# Designing an antibody Fv against a HicA toxin

The target is a bacterial addiction module toxin of the HicA family.

Target sequence: MPSLPVISASDAVRALQRLGFIVVRQRGSHIILRKGSQGCVVPNHREIKTGTLAGLLKQGGVSISDFINALSS

Starting Fv, numbered sequentially along each chain: VH: QVQLVQSGAEVKKPGSSVKVSCKASGGTSTKYTDSWVRQAPGQGLEYLGEVDNEFGIENYNKKFKGRVTITADKSTSTAYMELSSLRSEDTAVYYCARTNYPLYEDLGPFQYWGQGTMVTVSS VL: DVVMTQSPLSLPVTLGQPASISCRSSQSLVNIQGGSNLNWFQQRPGQSPRRLIYKASNRSSGVPDRFSGSGSGTDFTLKISRVEAEDVGVYYCMQDLHDPYTFGQGTKLEIK

A model of the two together, with the target as the first chain:
């Protein structure tokens, strides 16, 4: 299973957008994205800890491998 | 078309607490945030905090951290703001405001406002 | 806290004439998508606030087109092309990018 990197909110949002999510709320310290009935919350941090990133991917129904692939595209 | 109706005016003594309610009706949105803003007599607007209903994310103005608690009852479509350890400078009109977010429409904050609740803190 | 500074604080205007209100933020309000998290509210005497503009330049539903917003980053302007009697009230800018959300001091618009 590939390891999640430490990345920024910008990188995480960009990868999720490549996977078909849209930003539906962009306020304060939280960025909310949706893809159909799936949703997730990205904290607006310069560095998102890997545990936090894993949690938000699980919330959004996104596999770690698909996410890492979207990061490097 | 969301209407926000707040509970009535309150007169409180210093050191006590107040809990203001905000009941929503008329909308169909299932994703929203309820926020609270106050206005002291003759003064400007001051943000207190908010809680979103989808993820339960809380956002409090640290000026009021420890004194403000914002909750919601989904079954009655009612949000609550409780302010504890009241002081005379907490005398203000307290507003609830709602942010709905449909996918492809208005994504701005505070689309709907309640009528306000006057809270007077006096000895 | 992000400081929102409005100018002027008092704005007497002749009916039918334009009005302009400036708002400056102590920090950039540019969001992750490149827009600006700056909003404008109107509070008529004795009423709750009403949102006029969101994300710097988007007019809320039901707001007359004589109201327009412009600017980005740190410098923003609300314009009323032709002031009407119903426009009397206090106008506030607010940023909703940085915690806590903060309002400007307000600009009181009066008919002279």
């Amino acid at each position: 299973m590939p390891s999640l990197p430490v990345i920024s909110a910008s990188d995480a949002v960009r990868a999720l957008q490549r996977l078909g999510f849209i930003v539906v709320r962009q306020r304060g310290s939280h960025i909310i994205l949706r893809k159909g009935s799936q949703g997730c919350v990205v904290p607006n941090h310069r560095e998102i800890k890997t545990g936090t990133l894993a949690g938000l991917l699980k919330q959004g129904g996104v596999s770690i491998s698909d996410f890492i692939n979207a990061l490097s595209s | 078309q969301v209407q926000l109706v707040q509970s009535g005016a309150e007169v409180k003594k210093p050191g006590s607490s107040v809990k203001v309610s905000c009941k929503a009706s008329g909308g169909t949105s299932t994703k929203y945030t309820d926020s609270w803003v106050r206005q002291a007599p003759g003064q400007g607007l001051e943000y207190l905090g908010e809680v979103d209903n989808e993820f339960g994310i809380e956002n409090y103005n640290k000026k009021f951290k420890g004194r403000v608690t914002i909750t919601a009852d989904k079954s009655t479509s009612t949000a609550y703001m409780e302010l504890s350890s009241l002081r005379s400078e907490d005398t203000a009109v307290y507003y609830c405001a709602r942010t709905n977010y449909p996918l492809y429409e208005d994504l701005g904050p505070f689309q709907y406002w309640g009528q306000g609740t006057m809270v007077t803190v006096s000895s | 806290d992000v400081v929102m500074t409005q100018s002027p604080l008092s704005l007497p205007v002749t009916l039918g004439q334009p009005a302009s209100i400036s708002c400056r933020s102590s920090q950039s309000l540019v969001n992750i998508q490149g827009g600006s998290n700056l909003n404008w509210f109107q509070q008529r005497p004795g009423q709750s606030p009403r949102r006029l503009i969101y994300k710097a330049s988007n007019r809320s539903s039901g707001v007359p087109d004589r109201f327009s917003g412009s600017g980005s980053g740190t410098d923003f302007t609300l314009k009323i092309s032709r002031v009407e009697a119903e426009d009397v009230g206090v106008y506030y800018c607010m940023q909703d990018l940085h915690d806590p959300y903060t309002f400007g001091q307000g600009t009181k618009l009066e008919i002279k």

All structures and binding effects here are computed predictions, not measurements.

## Around target R27, G28 and V41

Does a mutant with light Q33L, D96E and D99T gain or lose affinity relative to the start?

Result: Neither, by prediction.

Light E96 gains a salt bridge to target R27 and a backbone hydrogen bond to G28, while light T99 loses the bond to target S29. Light L33 still rests on target V23. Gains and losses may cancel, and the starting design stays.

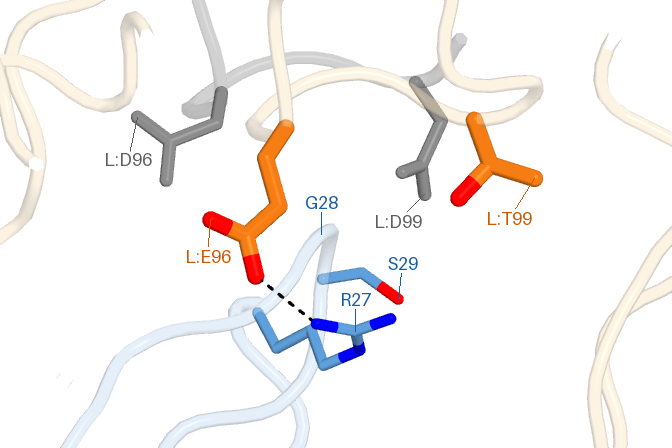
Light D96E and D99T by target R27, G28 and S29, with old side chains gray, new ones orange and target residues blue. Only one of the repeated predictions is pictured each time, with dashes for its possible hydrogen bonds; the text follows the consensus of the predictions, so the two can differ.

Would ordering heavy F55G with light D99K and Y101L give me a better binder?

Result: No, a worse one is predicted.

Heavy F55 covered target I32, G39, C40, V41 and Q59, and light Y101 lay against target R27. Removing both rings could be costly, but the mutant has no reliable pose to check.

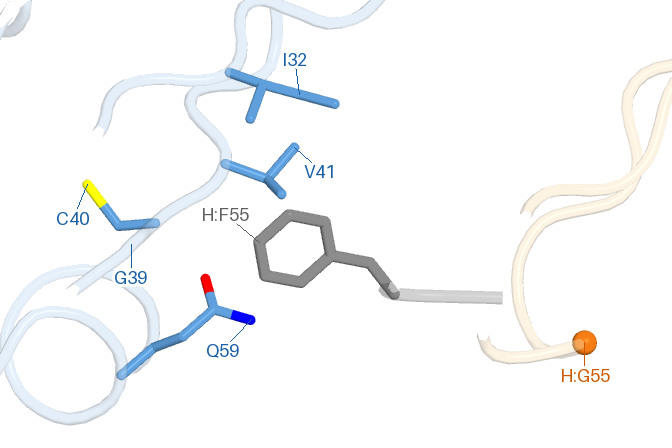
Heavy F55G, overlaid on the earlier pose, by target I32, C40 and V41.

Were the binder to carry light Y101K alone, how would it fare?

Result: It is expected to bind far worse.

No dependable pose emerges. Lysine replaces the ring beside target R27 with a positive charge, so lost packing and repulsion are both plausible.

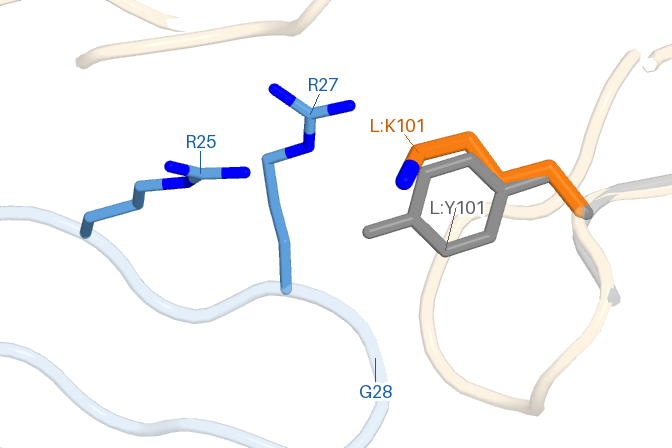
Light Y101K, overlaid on the earlier pose, by target R25, R27 and G28.

What are heavy T33W and F55K plus light L97H likely to do to binding?

Result: Diminish it, according to the prediction.

Heavy K55 brings a charge to a largely nonpolar patch, and heavy W33 adds bulk near target R25 and R27. Either might hurt, though the pose is too uncertain to tell.

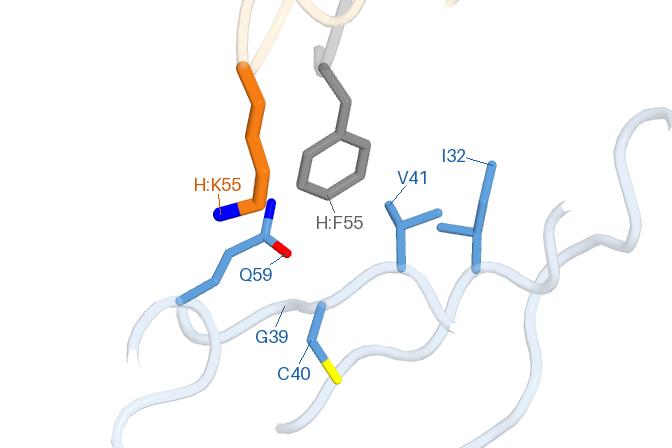
Heavy F55K by target I32, V41 and Q59.

## Target V23 to Q26, and R34

Would heavy E54L with light N31S and L97Q disrupt binding?

Result: Yes, predicted binding is severely disrupted.

Leucine cannot keep heavy E54's salt bridge to target R34. Light L97 bonded to target G28 through its backbone, which glutamine could in principle preserve. Without a trustworthy pose, blame stays unassigned.

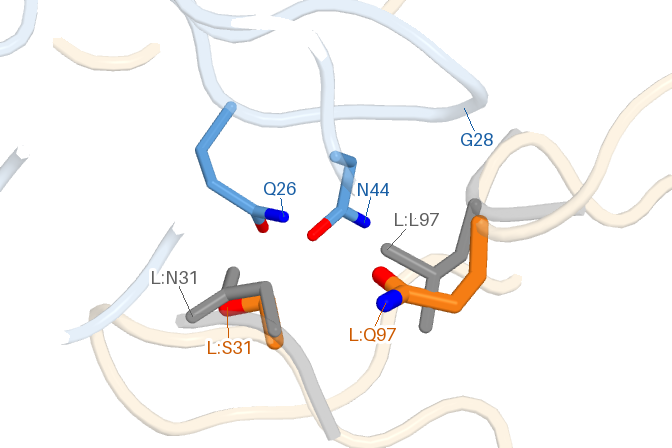
Light L97Q and N31S by target Q26, G28 and N44.

Do heavy T99Y, L103I and P109Y raise or lower affinity?

Result: Neither; modelled affinity is about the same.

The new tyrosines reach target V24 and R25 from previously idle positions. However, heavy L107 and Y101 lose contact with those same residues, and light N37 loses its bond to target Q26. This looks like an even trade, and it is not kept.

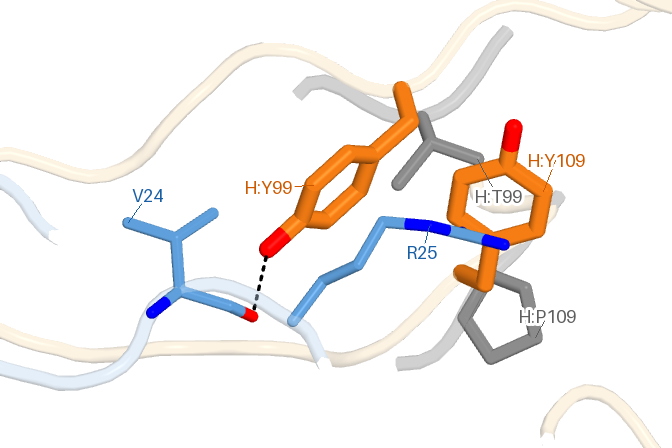
Heavy T99Y and P109Y by target V24 and R25, with the old binder overlaid on the new pose.

Would ordering light I32V get me a better binder?

Result: No, it is computed to be worse.

Light I32 nestled among target A9, S10, V13 and I31. Valine is one carbon smaller and may underfill this mostly hydrophobic site, although no firm pose confirms that.

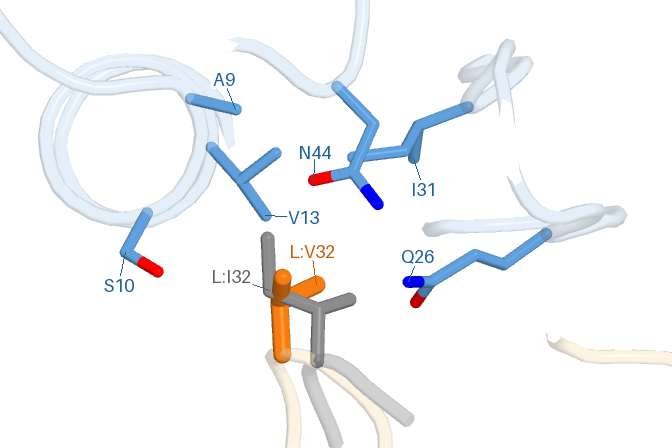
Light I32V by target A9, S10, V13 and I31.

How would a binder carrying light Q33H fare?

Result: Far better in the prediction, making it the best design so far.

Histidine sits on target V23, as glutamine did. Elsewhere, heavy Y104 gains contact with target V24 and R34 and a hydrogen bond to the G36 backbone, while heavy L107 leaves V24. The benefit may be indirect, since the local contact doesn't explain it.

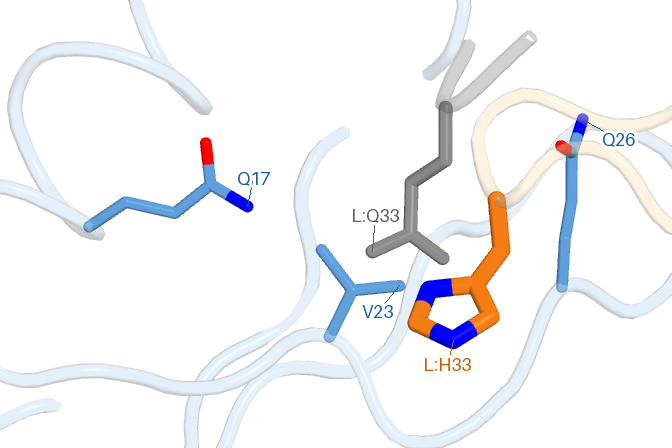
Light Q33H by target Q17, V23 and Q26.

## Across the target's strands

What should heavy F55N and L103E with light N37D do to binding?

Result: They are predicted to diminish it greatly.

Heavy N55 only grazes the patch phenylalanine covered, heavy E103 leaves target R34, and light D37 loses the bond to target Q26's backbone. New salt bridges from heavy D52 and E54 to target R25 apparently cannot compensate.

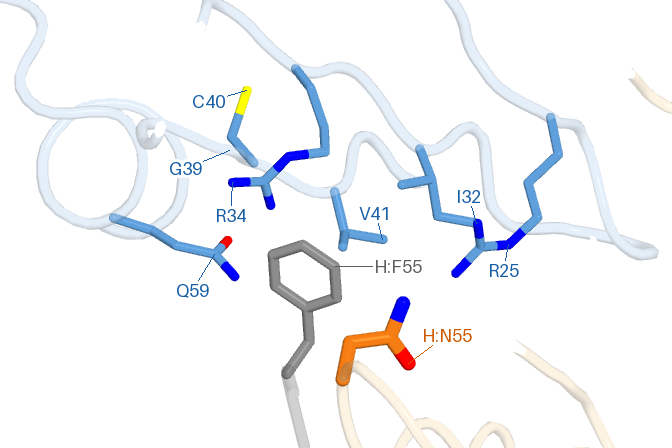
Heavy F55N by target R25, I32 and V41.

Would heavy E50D with light N37D and Y101F disrupt binding?

Result: Yes, modelled binding weakens.

Heavy D50 keeps its salt bridge to target R27, but light D96 loses its own. Light F101 keeps the ring's packing without the hydroxyl that bonded to target G28, and light D37 drops the bond to target Q26. These polar losses may add up.

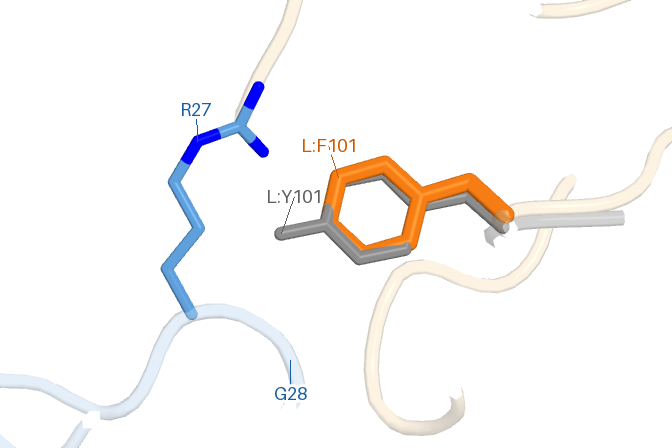
Light Y101F by target R27 and G28.

Does affinity rise or fall with heavy K31Y and Y101H plus the reversion light H33Q?

Result: Predicted affinity rises, and all three mutations carry forward into the best design so far.

Heavy Y31 hardly reaches target R34, but it removes a positive charge beside that arginine, plausibly easing repulsion. Heavy H101 still leans on target R25, and light Q33 contacts target V23 and hydrogen-bonds to its backbone. No single mutation can claim the gain.

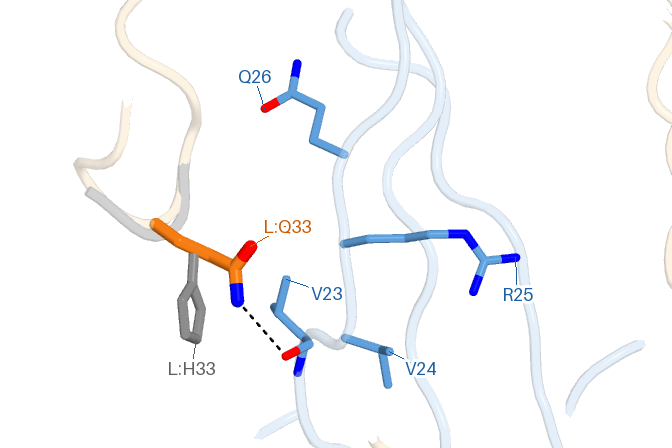
Light H33Q by target V23 to Q26.

Would ordering heavy E54D and H101G with light Q33L improve on that design?

Result: No, a far worse binder is expected.

Heavy D54 keeps the salt bridge to target R34. However, heavy G101 gives up packing against target R25, light L33 loses the bond to target V23, and heavy Y104 lets go of target R34 and G36. The damage may be shared.

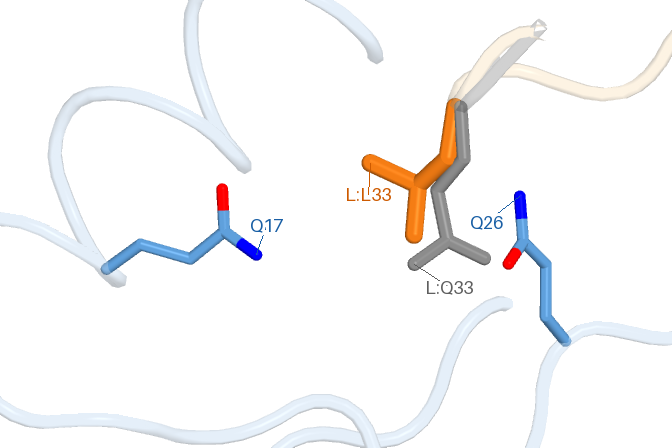
Light Q33L by target Q17 and Q26, with the old binder overlaid on the new pose.

## Target R34, G36 and the V41 patch

With heavy Y104E and E105W plus light N31E, how would the binder fare?

Result: Far worse than the best design so far, by prediction.

Heavy E104 loses the tyrosine's hold on target R34 and G36, and light E31 slips off target Q26. Heavy W105 adds a backbone bond to target R25, seemingly too little in return.

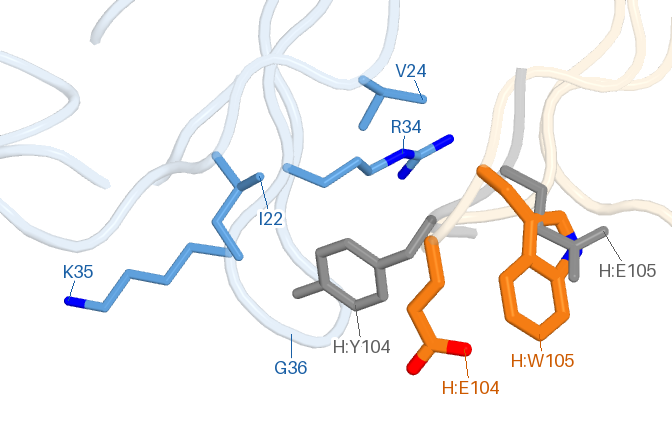
Heavy Y104E and E105W by target V24, R34 and G36.

What is heavy L103G likely to do to binding?

Result: It lowers computed affinity.

Leucine lay against target R34, which glycine scarcely reaches. Lost packing or a floppier loop may outweigh the new polar contacts that heavy T33, D52 and H101 make with target R27.

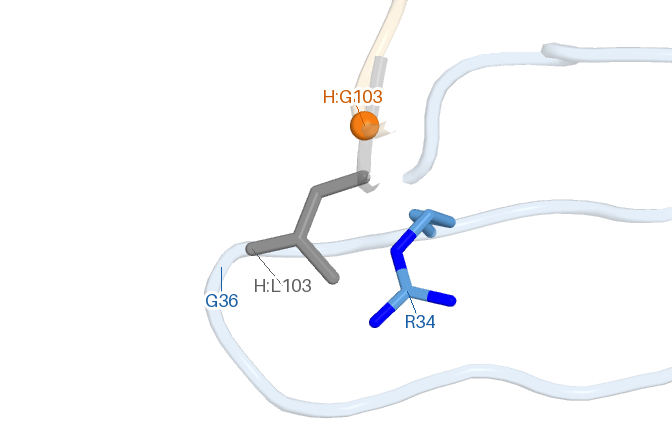
Heavy L103G by target R34 and G36.

Would heavy F55H disrupt binding?

Result: Yes, predicted binding drops sharply.

Histidine retains target G39, V41 and Q59, even hydrogen-bonding to Q59, but loses I32 and C40. This single mutation suggests that hydrophobic coverage matters more here than an extra polar bond, consistent with the mutants carrying glycine, lysine or asparagine.

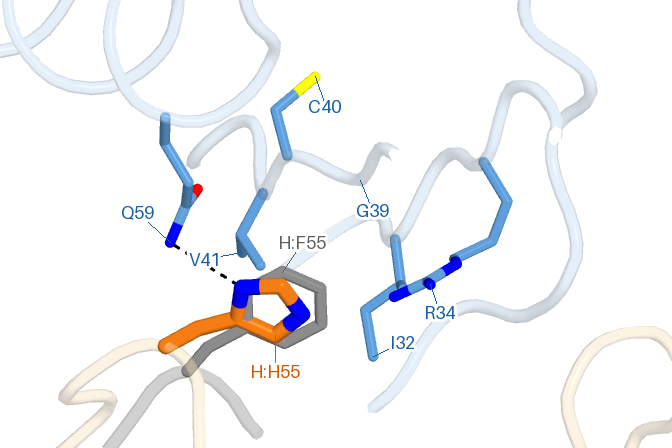
Heavy F55H by target I32, C40, V41 and Q59.

## Target R25, Q26 and R27

Do heavy E54D, H101E and L103I gain or lose affinity?

Result: They lose a great deal of modelled affinity.

Heavy E101 forms salt bridges with target R25 and R27, and heavy D54 keeps its bridge to target R34. Yet heavy I103 and Y104 lose their packing on R34, and light Q33 its bond to target V23. Added charge pairs apparently don't make up for that.

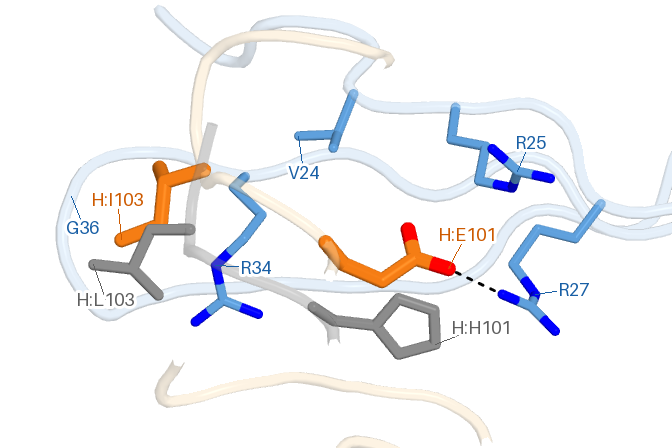
Heavy H101E and L103I by target R25, R27 and R34.

Would I get a better binder by ordering heavy D34G, H101G and Y104E?

Result: No, the prediction is a worse one.

Heavy position 34 makes no lasting contact either way. Heavy G101 only brushes target R25, and heavy E104 loses target R34 and G36. New contacts from heavy N100 and P102 may soften the loss.

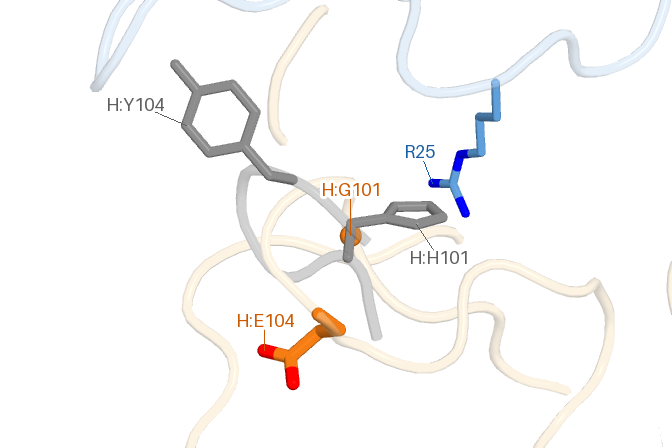
Heavy Y104E and H101G by target R25, with the old binder overlaid on the new pose.

Were the binder to carry light N31Q, how would it compare?

Result: It is predicted to be on par with the best design so far, which stays.

The longer amide still rests on target Q26, and light D96 adds packing against target R27 without evident benefit.

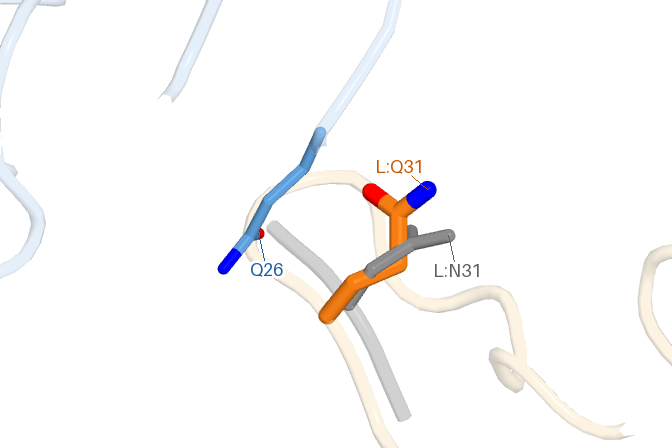
Light N31Q by target Q26.

## What this target wants

The best design overall: VH: QVQLVQSGAEVKKPGSSVKVSCKASGGTSTYYTDSWVRQAPGQGLEYLGEVDNEFGIENYNKKFKGRVTITADKSTSTAYMELSSLRSEDTAVYYCARTNHPLYEDLGPFQYWGQGTMVTVSS VL: DVVMTQSPLSLPVTLGQPASISCRSSQSLVNIQGGSNLNWFQQRPGQSPRRLIYKASNRSSGVPDRFSGSGSGTDFTLKISRVEAEDVGVYYCMQDLHDPYTFGQGTKLEIK

It differs from the start only by heavy K31Y and Y101H, since light Q33H was reverted. Together, the two give far better predicted binding and a confidently modelled interface.

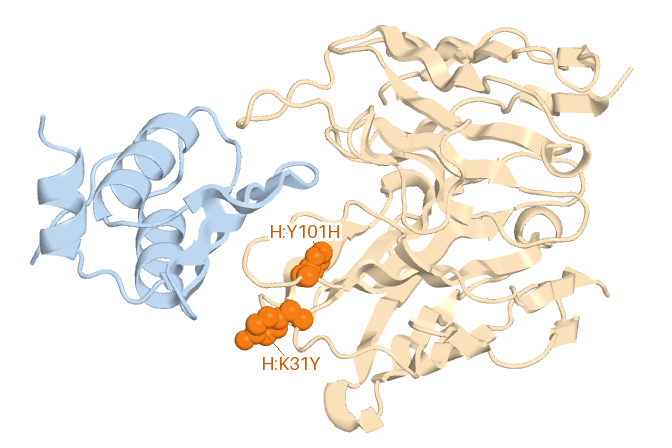
The final complex, with the target pale blue, the binder pale orange and side chains that differ from the start as orange spheres.

The predictions favor well-fitted hydrophobic side chains: phenylalanine at heavy 55 over target I32, C40 and V41, isoleucine at light 32 against target V13 and I31, and leucine at heavy 103 on target R34. They also favor tyrosine at light 101, against target R27 and G28. Single mutations support all four.

With less direct evidence, they favor meeting the target's arginines with both acids and rings. Heavy E50 and light D96 pair with target R27, heavy E54 and Y104 engage target R34, and heavy H101 lies on target R25. Amides at light 33 and 37 bond to the target's backbone, and heavy 31 seems better uncharged.

Avoid lysine near those arginines, glycine in place of packing side chains, and polar residues at heavy 55. In these predictions, a new salt bridge or hydrogen bond seldom repays the packing lost along the way.